The target is a protein from Eubacteriales annotated as a transcriptional regulator, possibly a single domain of it.

Target sequence: MNNLFRQMLICEKKIHQIKLDSIQDDFNQNEWIIMNSLYEVQVEKVLENDAMKHPGVRCLAEMMQCTPPMISKILRGLEKKDMITRSMDQQDKRNVQVTLTEFGKEKVKEGRIVLAAYTDQIVKRFGEEKLGQIIDFMNEFYEVSKEVMNDMNTENN

Starting minibinder sequence: SSRKAQLIKDLPETLEDIEQDIDMQVEAGNLTKADAKIIKTETRADFGKLLDEYKAGLITDAQFPEKLSEAYMAADDRINEYIDK

Here is the predicted structure of the unmutated complex.
Amino acid sequence: MNNLFRQMLICEKKIHQIKLDSIQDDFNQNEWIIMNSLYEVQVEKVLENDAMKHPGVRCLAEMMQCTPPMISKILRGLEKKDMITRSMDQQDKRNVQVTLTEFGKEKVKEGRIVLAAYTDQIVKRFGEEKLGQIIDFMNEFYEVSKEVMNDMNTENN
Amino acid sequence: SSRKAQLIKDLPETLEDIEQDIDMQVEAGNLTKADAKIIKTETRADFGKLLDEYKAGLITDAQFPEKLSEAYMAADDRINEYIDK
Repeated sequence: MNNLFRQMLICEKKIHQIKLDSIQDDFNQNEWIIMNSLYEVQVEKVLENDAMKHPGVRCLAEMMQCTPPMISKILRGLEKKDMITRSMDQQDKRNVQVTLTEFGKEKVKEGRIVLAAYTDQIVKRFGEEKLGQIIDFMNEFYEVSKEVMNDMNTENN
Repeated sequence: SSRKAQLIKDLPETLEDIEQDIDMQVEAGNLTKADAKIIKTETRADFGKLLDEYKAGLITDAQFPEKLSEAYMAADDRINEYIDK
């Protein structure tokens, strides 16, 4: 592996170790990802992924890159905390839909405010221009990586 | 032992979650009680075999989560097959 490529992977790993759940008390990281994703679909009506229209255990497992038993365990914990309920989908009776409670919606909203304040401070101290450059380089790196992969597949190497 | 105790605990919790899903399908009218009993019996047998194999050392601690996921997916597929009948 190229030495610069390895150094880049080490940097990515360090960034991923930042635990956002340490800035609020209601949710651990996995719980937060699920609850916030449900909030975006059910409260903000954002449909970025058709699979999230009727989220069940399989859909959430794919999104989280977790096993279905792990997702089922997280959902059981959230249900016990009155954060979610399970219901039948009105249009597809086979589909068990995970729905935020009103209490769950309020707790996600509180967490979003705290997370926004935290990330705003990071952007302010680091600098919007520098962050924009990182985003541009990451997008370019992705396109180059995809092009190299396509070239290797086309050449039958 | 703490890791092994956690893995063993995950199995009955996963089974309980599956059986609750089955009960929801019966309440919704998608499964008969008779079909739910068949699905539960077959699922419990699969989970019993997995636990026995793990305790016998035929399945490693590293393999157990994947095997549990496979048993969960088999139960979910079984549920869907009966709903589609």

Every structure and binding outcome we discuss is a computational prediction, and none has been measured.

## Step 1: D76E

We begin with D76E, in helix 3 of the binder, and predicted affinity is lower. In the starting design, D76 forms a salt bridge with the target's R58. Glutamate offers the same negative charge on a side chain one methylene longer, yet the model can no longer place the binder with confidence. That leaves us no new contacts to inspect, but we can infer that reach may matter here as well as charge. The starting design remains our parent, the design on which the next mutation is made.

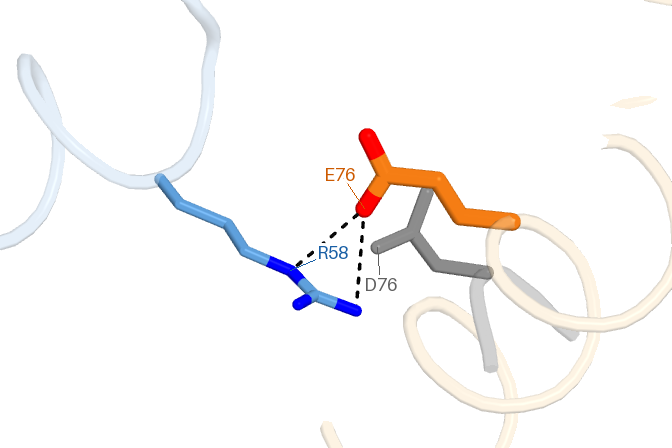
D76E beside the target's R58, with the old side chain in gray, the new one in orange and the target residue in blue. These views use one predicted model apiece and draw its polar contacts as dashes; the text goes by what most predictions agree on, which may be fewer bonds.

## Step 2: N80K

One turn further along helix 3 comes N80K, which is predicted to improve binding. The asparagine only grazes the target's R94. The longer lysine reaches the target's N95 and makes a hydrogen bond, although it also brings its positive charge close to the target's R58. A long, flexible side chain may suit this spot well enough to offset some repulsion, but we cannot say that the hydrogen bond is the reason. N80K is carried forward.

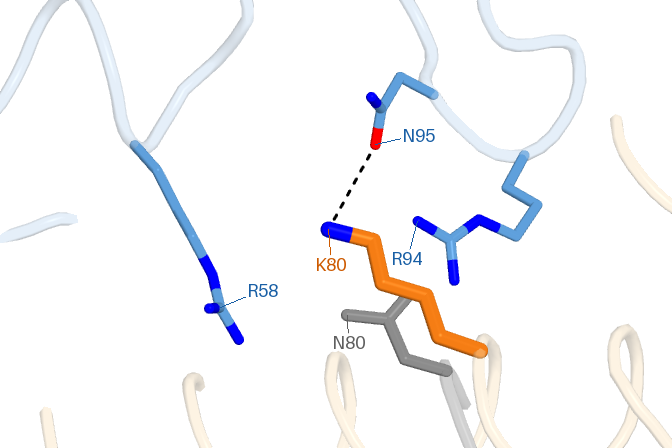
N80K with the target's R58, R94 and N95.

## Step 3: D76E

Now D76E is made on the parent that carries K80, and it ranks far worse. In this parent, the binder's D76 both rests against the target's R58 and forms a salt bridge with it. With glutamate, once again, no reliable bound arrangement emerges. The same direction in two backgrounds suggests that the shorter aspartate holds its carboxylate where the arginine needs it.

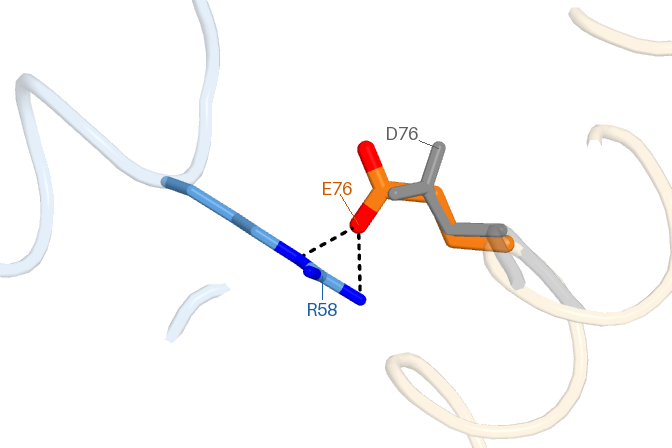
D76E in the K80 background, next to the target's R58.

## Step 4: D84E

The same exchange near the end of helix 3, D84E, makes the design less likely to bind, by the model. The binder's D84 has a salt bridge with the target's R94, whereas E84 hardly meets that arginine. The hydrogen bond from the binder's K80 to the target's N95 disappears too. The extra methylene probably moves the charge out of position, so even a conservative mutation can undo an ion pair. We keep D84.

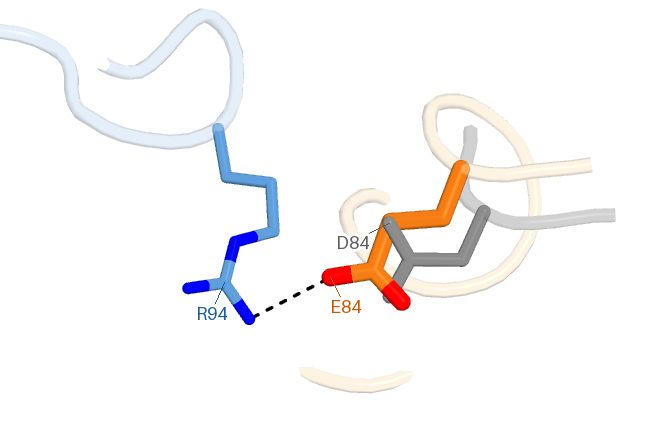
D84E and the target's R94.

## Step 5: M24Y/Q25W

We cross to helix 1 for a double mutation, M24Y/Q25W, and predicted affinity is much lower. In the parent, M24 lies against R86, S87 and V96 on the target's strands. Its neighbour Q25 touches the target's M88 and donates a hydrogen bond to the backbone of the target's R94.

With both aromatic residues present, the model finds no convincing way to seat the binder. The rings may be too bulky for the space between helix and strands, but they arrive together, so we cannot blame either one alone. Neither is kept.

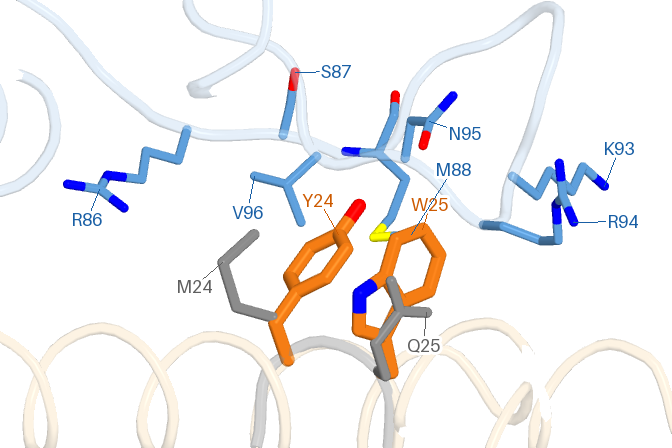
M24Y/Q25W laid onto the parent's pose, with the target's R86, S87, M88, K93, R94, N95 and V96.

## Step 6: Q25I

Next, position 25 changes by itself, and Q25I ranks better than the parent. Isoleucine gives up the hydrogen bond to the backbone of the target's R94, keeps the contact with M88 and adds one with V96. Other binder residues gain contacts as well: D21 with the target's V96, M24 with its M88, and the loop residue N30 with its K93. Meanwhile, the binder's K80 loses its hydrogen bond to the target's N95.

M88 and V96 form a hydrophobic patch, and a reasonable reading is that a nonpolar side chain suits it better than an amide does, even at the price of hydrogen bonds. The parent now carries Q25I/N80K.

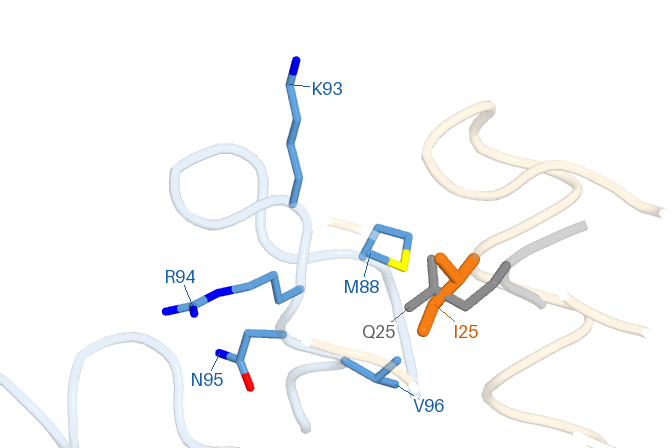
Q25I among the target's M88, K93, R94, N95 and V96.

## Step 7: Y72I

Back in helix 3, Y72I is predicted to impair binding severely. The binder's tyrosine sits against the target's V57, P68 and P69, and with isoleucine the placement of the binder becomes uncertain. Aromatic rings often pack well against proline rings, and a shorter, branched side chain probably cannot cover the same surface. Being hydrophobic does not appear to be enough here. Y72 stays.

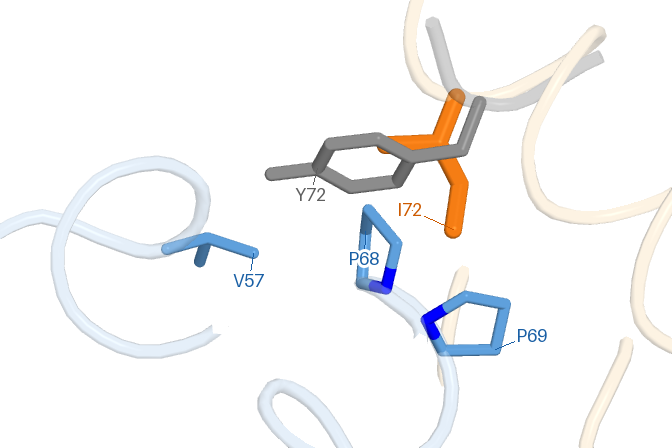
Y72I facing the target's V57, P68 and P69.

## Step 8: D17N

D17N removes a charge from helix 1, and predicted affinity is essentially unchanged. The aspartate has a hydrogen bond to the target's S72 and a salt bridge with its R76. Asparagine hydrogen bonds to both, including the backbone of S72, and also lies against R76. Nearby, the binder's E13 lets go of R76, while its E16 forms a new salt bridge with that arginine.

It looks as though hydrogen bonds and a neighbouring acid make up for the missing charge. With no clear gain, the parent retains D17.

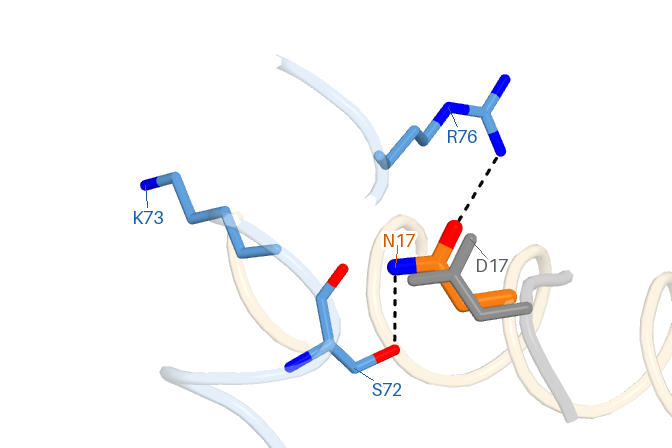
D17N with the target's S72, K73 and R76.

## Step 9: L68I

With L68I, in helix 3, the design ranks worse. Leucine and isoleucine both contact the target's P69, and the visible difference is next door, where the binder's S69 loses its own contact with that proline. Isoleucine branches closer to the backbone and is somewhat less favorable in a helix, which might alter the local fit, but the contacts alone do not settle the cause. The parent is unchanged.

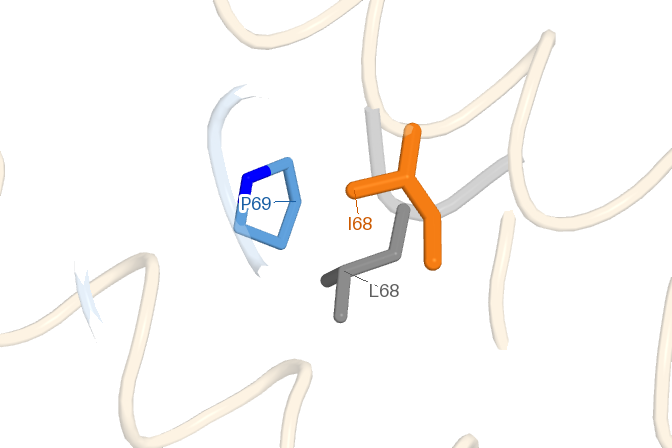
L68I beside the target's P69.

## Step 10: D76N

We return to position 76 with D76N, and the model finds this design far less likely to bind. Asparagine is about the size of aspartate but is neutral. The salt bridge with the target's R58 is gone, leaving only a glancing contact.

Put this beside the glutamate results. Keeping the charge while changing the length lowers predicted affinity, and so does keeping the size while removing the charge. The position seems to need both properties, and D76 is retained.

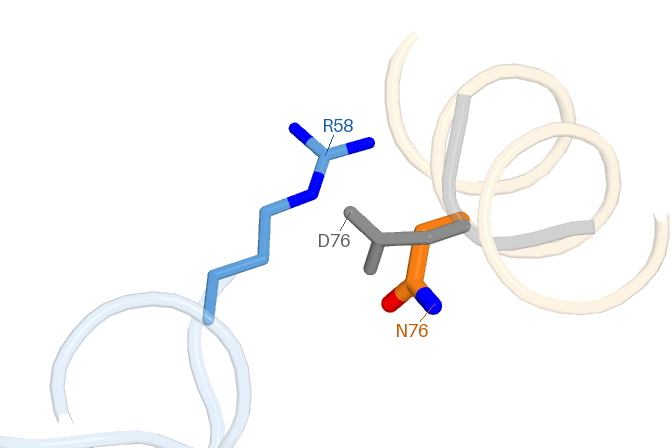
D76N and the target's R58.

## Step 11: I25A

I25A shortens a side chain in helix 1, and the design ranks about level with the parent. Alanine still touches the target's M88 but no longer reaches V96. Elsewhere, the binder's D84 gains packing against the target's R94.

This refines our reading of Q25I, because the direct contact between position 25 and V96 appears dispensable. Having a nonpolar residue that fits beside M88 may matter more than filling all the available space. We continue with I25.

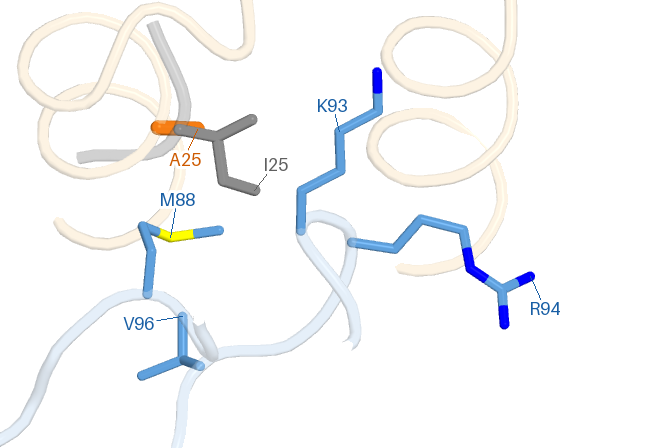
I25A with the target's M88, K93, R94 and V96.

## Step 12: E13R

A charge reversal in helix 1, E13R, makes little difference to predicted binding. The glutamate lies against the target's R76 and forms a salt bridge with it. Arginine cannot keep that ion pair, but it still packs against R76 and makes a hydrogen bond to it involving the backbone.

So this salt bridge seems to contribute little, perhaps because the binder's D17 also pairs with R76. Salt bridges that look alike in a structure can differ greatly in importance. E13 remains in the parent.

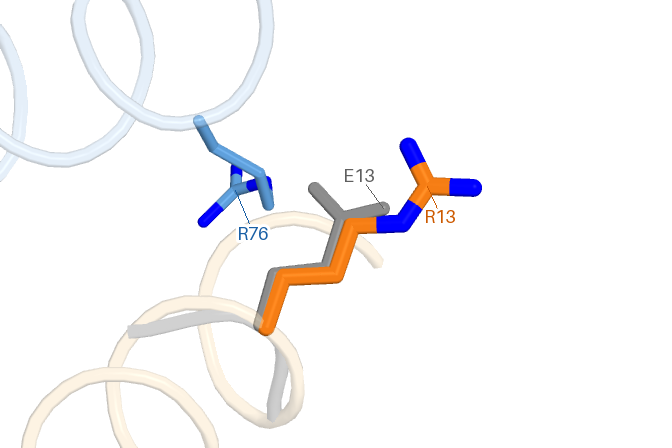
E13R next to the target's R76.

## Step 13: I25D

Now consider I25D, for which predicted affinity is far lower. The parent's isoleucine covers the target's M88 and V96, while the aspartate variant yields no trustworthy complex. Since alanine is tolerated, the loss of bulk is an unlikely explanation. More probably, the cost lies in stripping water from a charged group to press it against a hydrophobic patch. Although the target has basic residues nearby, the immediate surroundings seem to count for more. I25 stays.

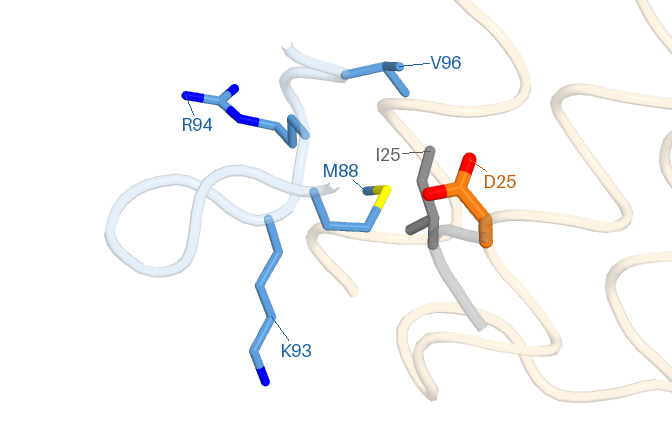
I25D among the target's M88, K93, R94 and V96.

## Step 14: L68E/K80R

Two mutations in helix 3, L68E/K80R, are together predicted to improve binding. E68 rests on the target's P69, as leucine does in the parent. R80, like the lysine, packs against the target's R94 and sits near its R58, and its charge is now close to that of R94 too. The binder's D17 gains packing with the target's R76, while its S69 and M73 lose their contacts with the target's P69 and R58, respectively.

These contacts do not readily explain the gain. Glutamate may suit the generally positive binding surface, and arginines can stack despite their like charges, but neither mutation is tested alone, so the credit belongs to the pair. Both are carried forward.

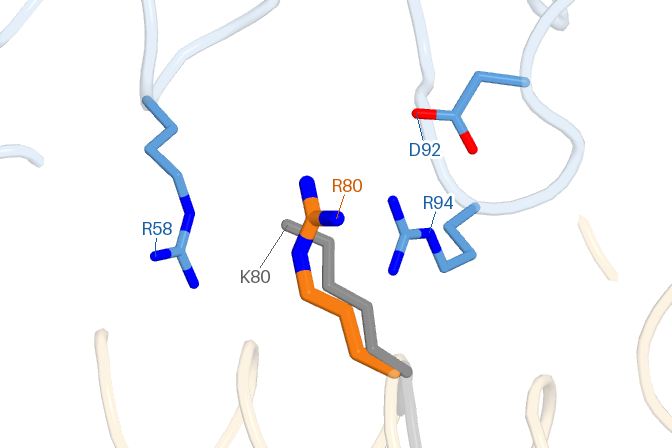
K80R, from the L68E/K80R pair, with the target's R58, D92 and R94.

## Step 15: I83G

I83G removes a side chain near the end of helix 3, and predicted affinity stays about the same. Isoleucine contacts the target's K93 and R94, whereas glycine only brushes R94. The binder's R80 also loses both its packing and its like-charge encounter with that arginine.

In exchange, the binder's I25 now touches the target's R94, its N30 gains a backbone hydrogen bond to the same residue, and its M73 regains contact with the target's R58. These shifts may roughly cancel. The parent keeps I83.

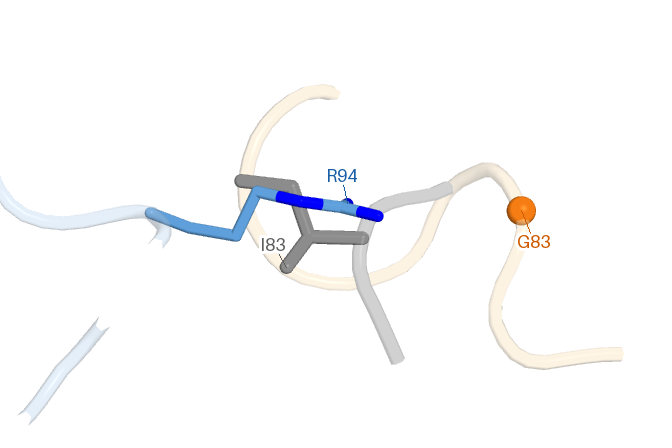
I83G near the target's R94, with the old binder laid onto the new pose.

## What this target wants

The best design is the one from step 14, which differs from the start by Q25I/L68E/N80R. It ranks far better than the starting design, and its interface is predicted with confidence.

Final sequence: SSRKAQLIKDLPETLEDIEQDIDMIVEAGNLTKADAKIIKTETRADFGKLLDEYKAGLITDAQFPEKESEAYMAADDRIREYIDK

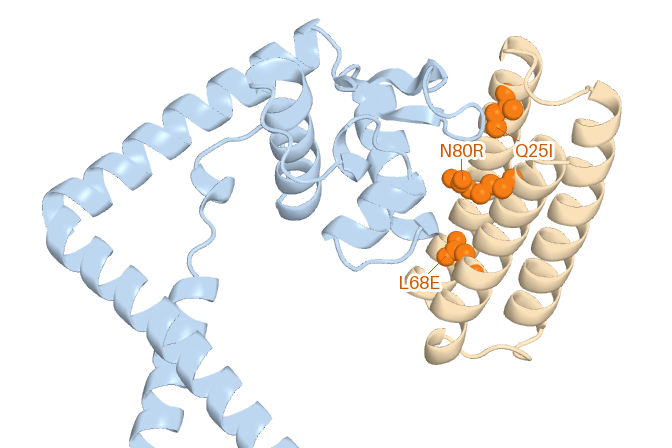
The whole final complex, with the target in pale blue, the binder in pale orange and the side chains of Q25I/L68E/N80R as orange spheres.

The predictions favor a binder that uses two helices to cover the target's nonpolar patches and to set acids against its basic residues. On binder helix 3, the clearest preferences are aspartate at 76, paired with the target's R58, and tyrosine at 72, against the target's V57, P68 and P69. Aspartate is also preferred to glutamate at 84, opposite the target's R94. At binder position 80, lysine ranks above asparagine, and arginine together with glutamate at 68 ranks higher still.

On binder helix 1, the model favors a small or medium nonpolar residue at 25, isoleucine or alanine, beside the target's M88, with the binder's M24 lying across the strands. There is more freedom at binder positions 13 and 17, which accept arginine and asparagine respectively, and at 83 in helix 3, which accepts glycine. The binder's D10, D21 and D77 pair with the target's K73, R86 and R58, though no mutation tests their importance.

The predictions argue against lengthening or neutralizing the binder's D76, lengthening D84, putting isoleucine at 68 or 72, placing aspartate at 25, and introducing large aromatic residues at 24 and 25 together.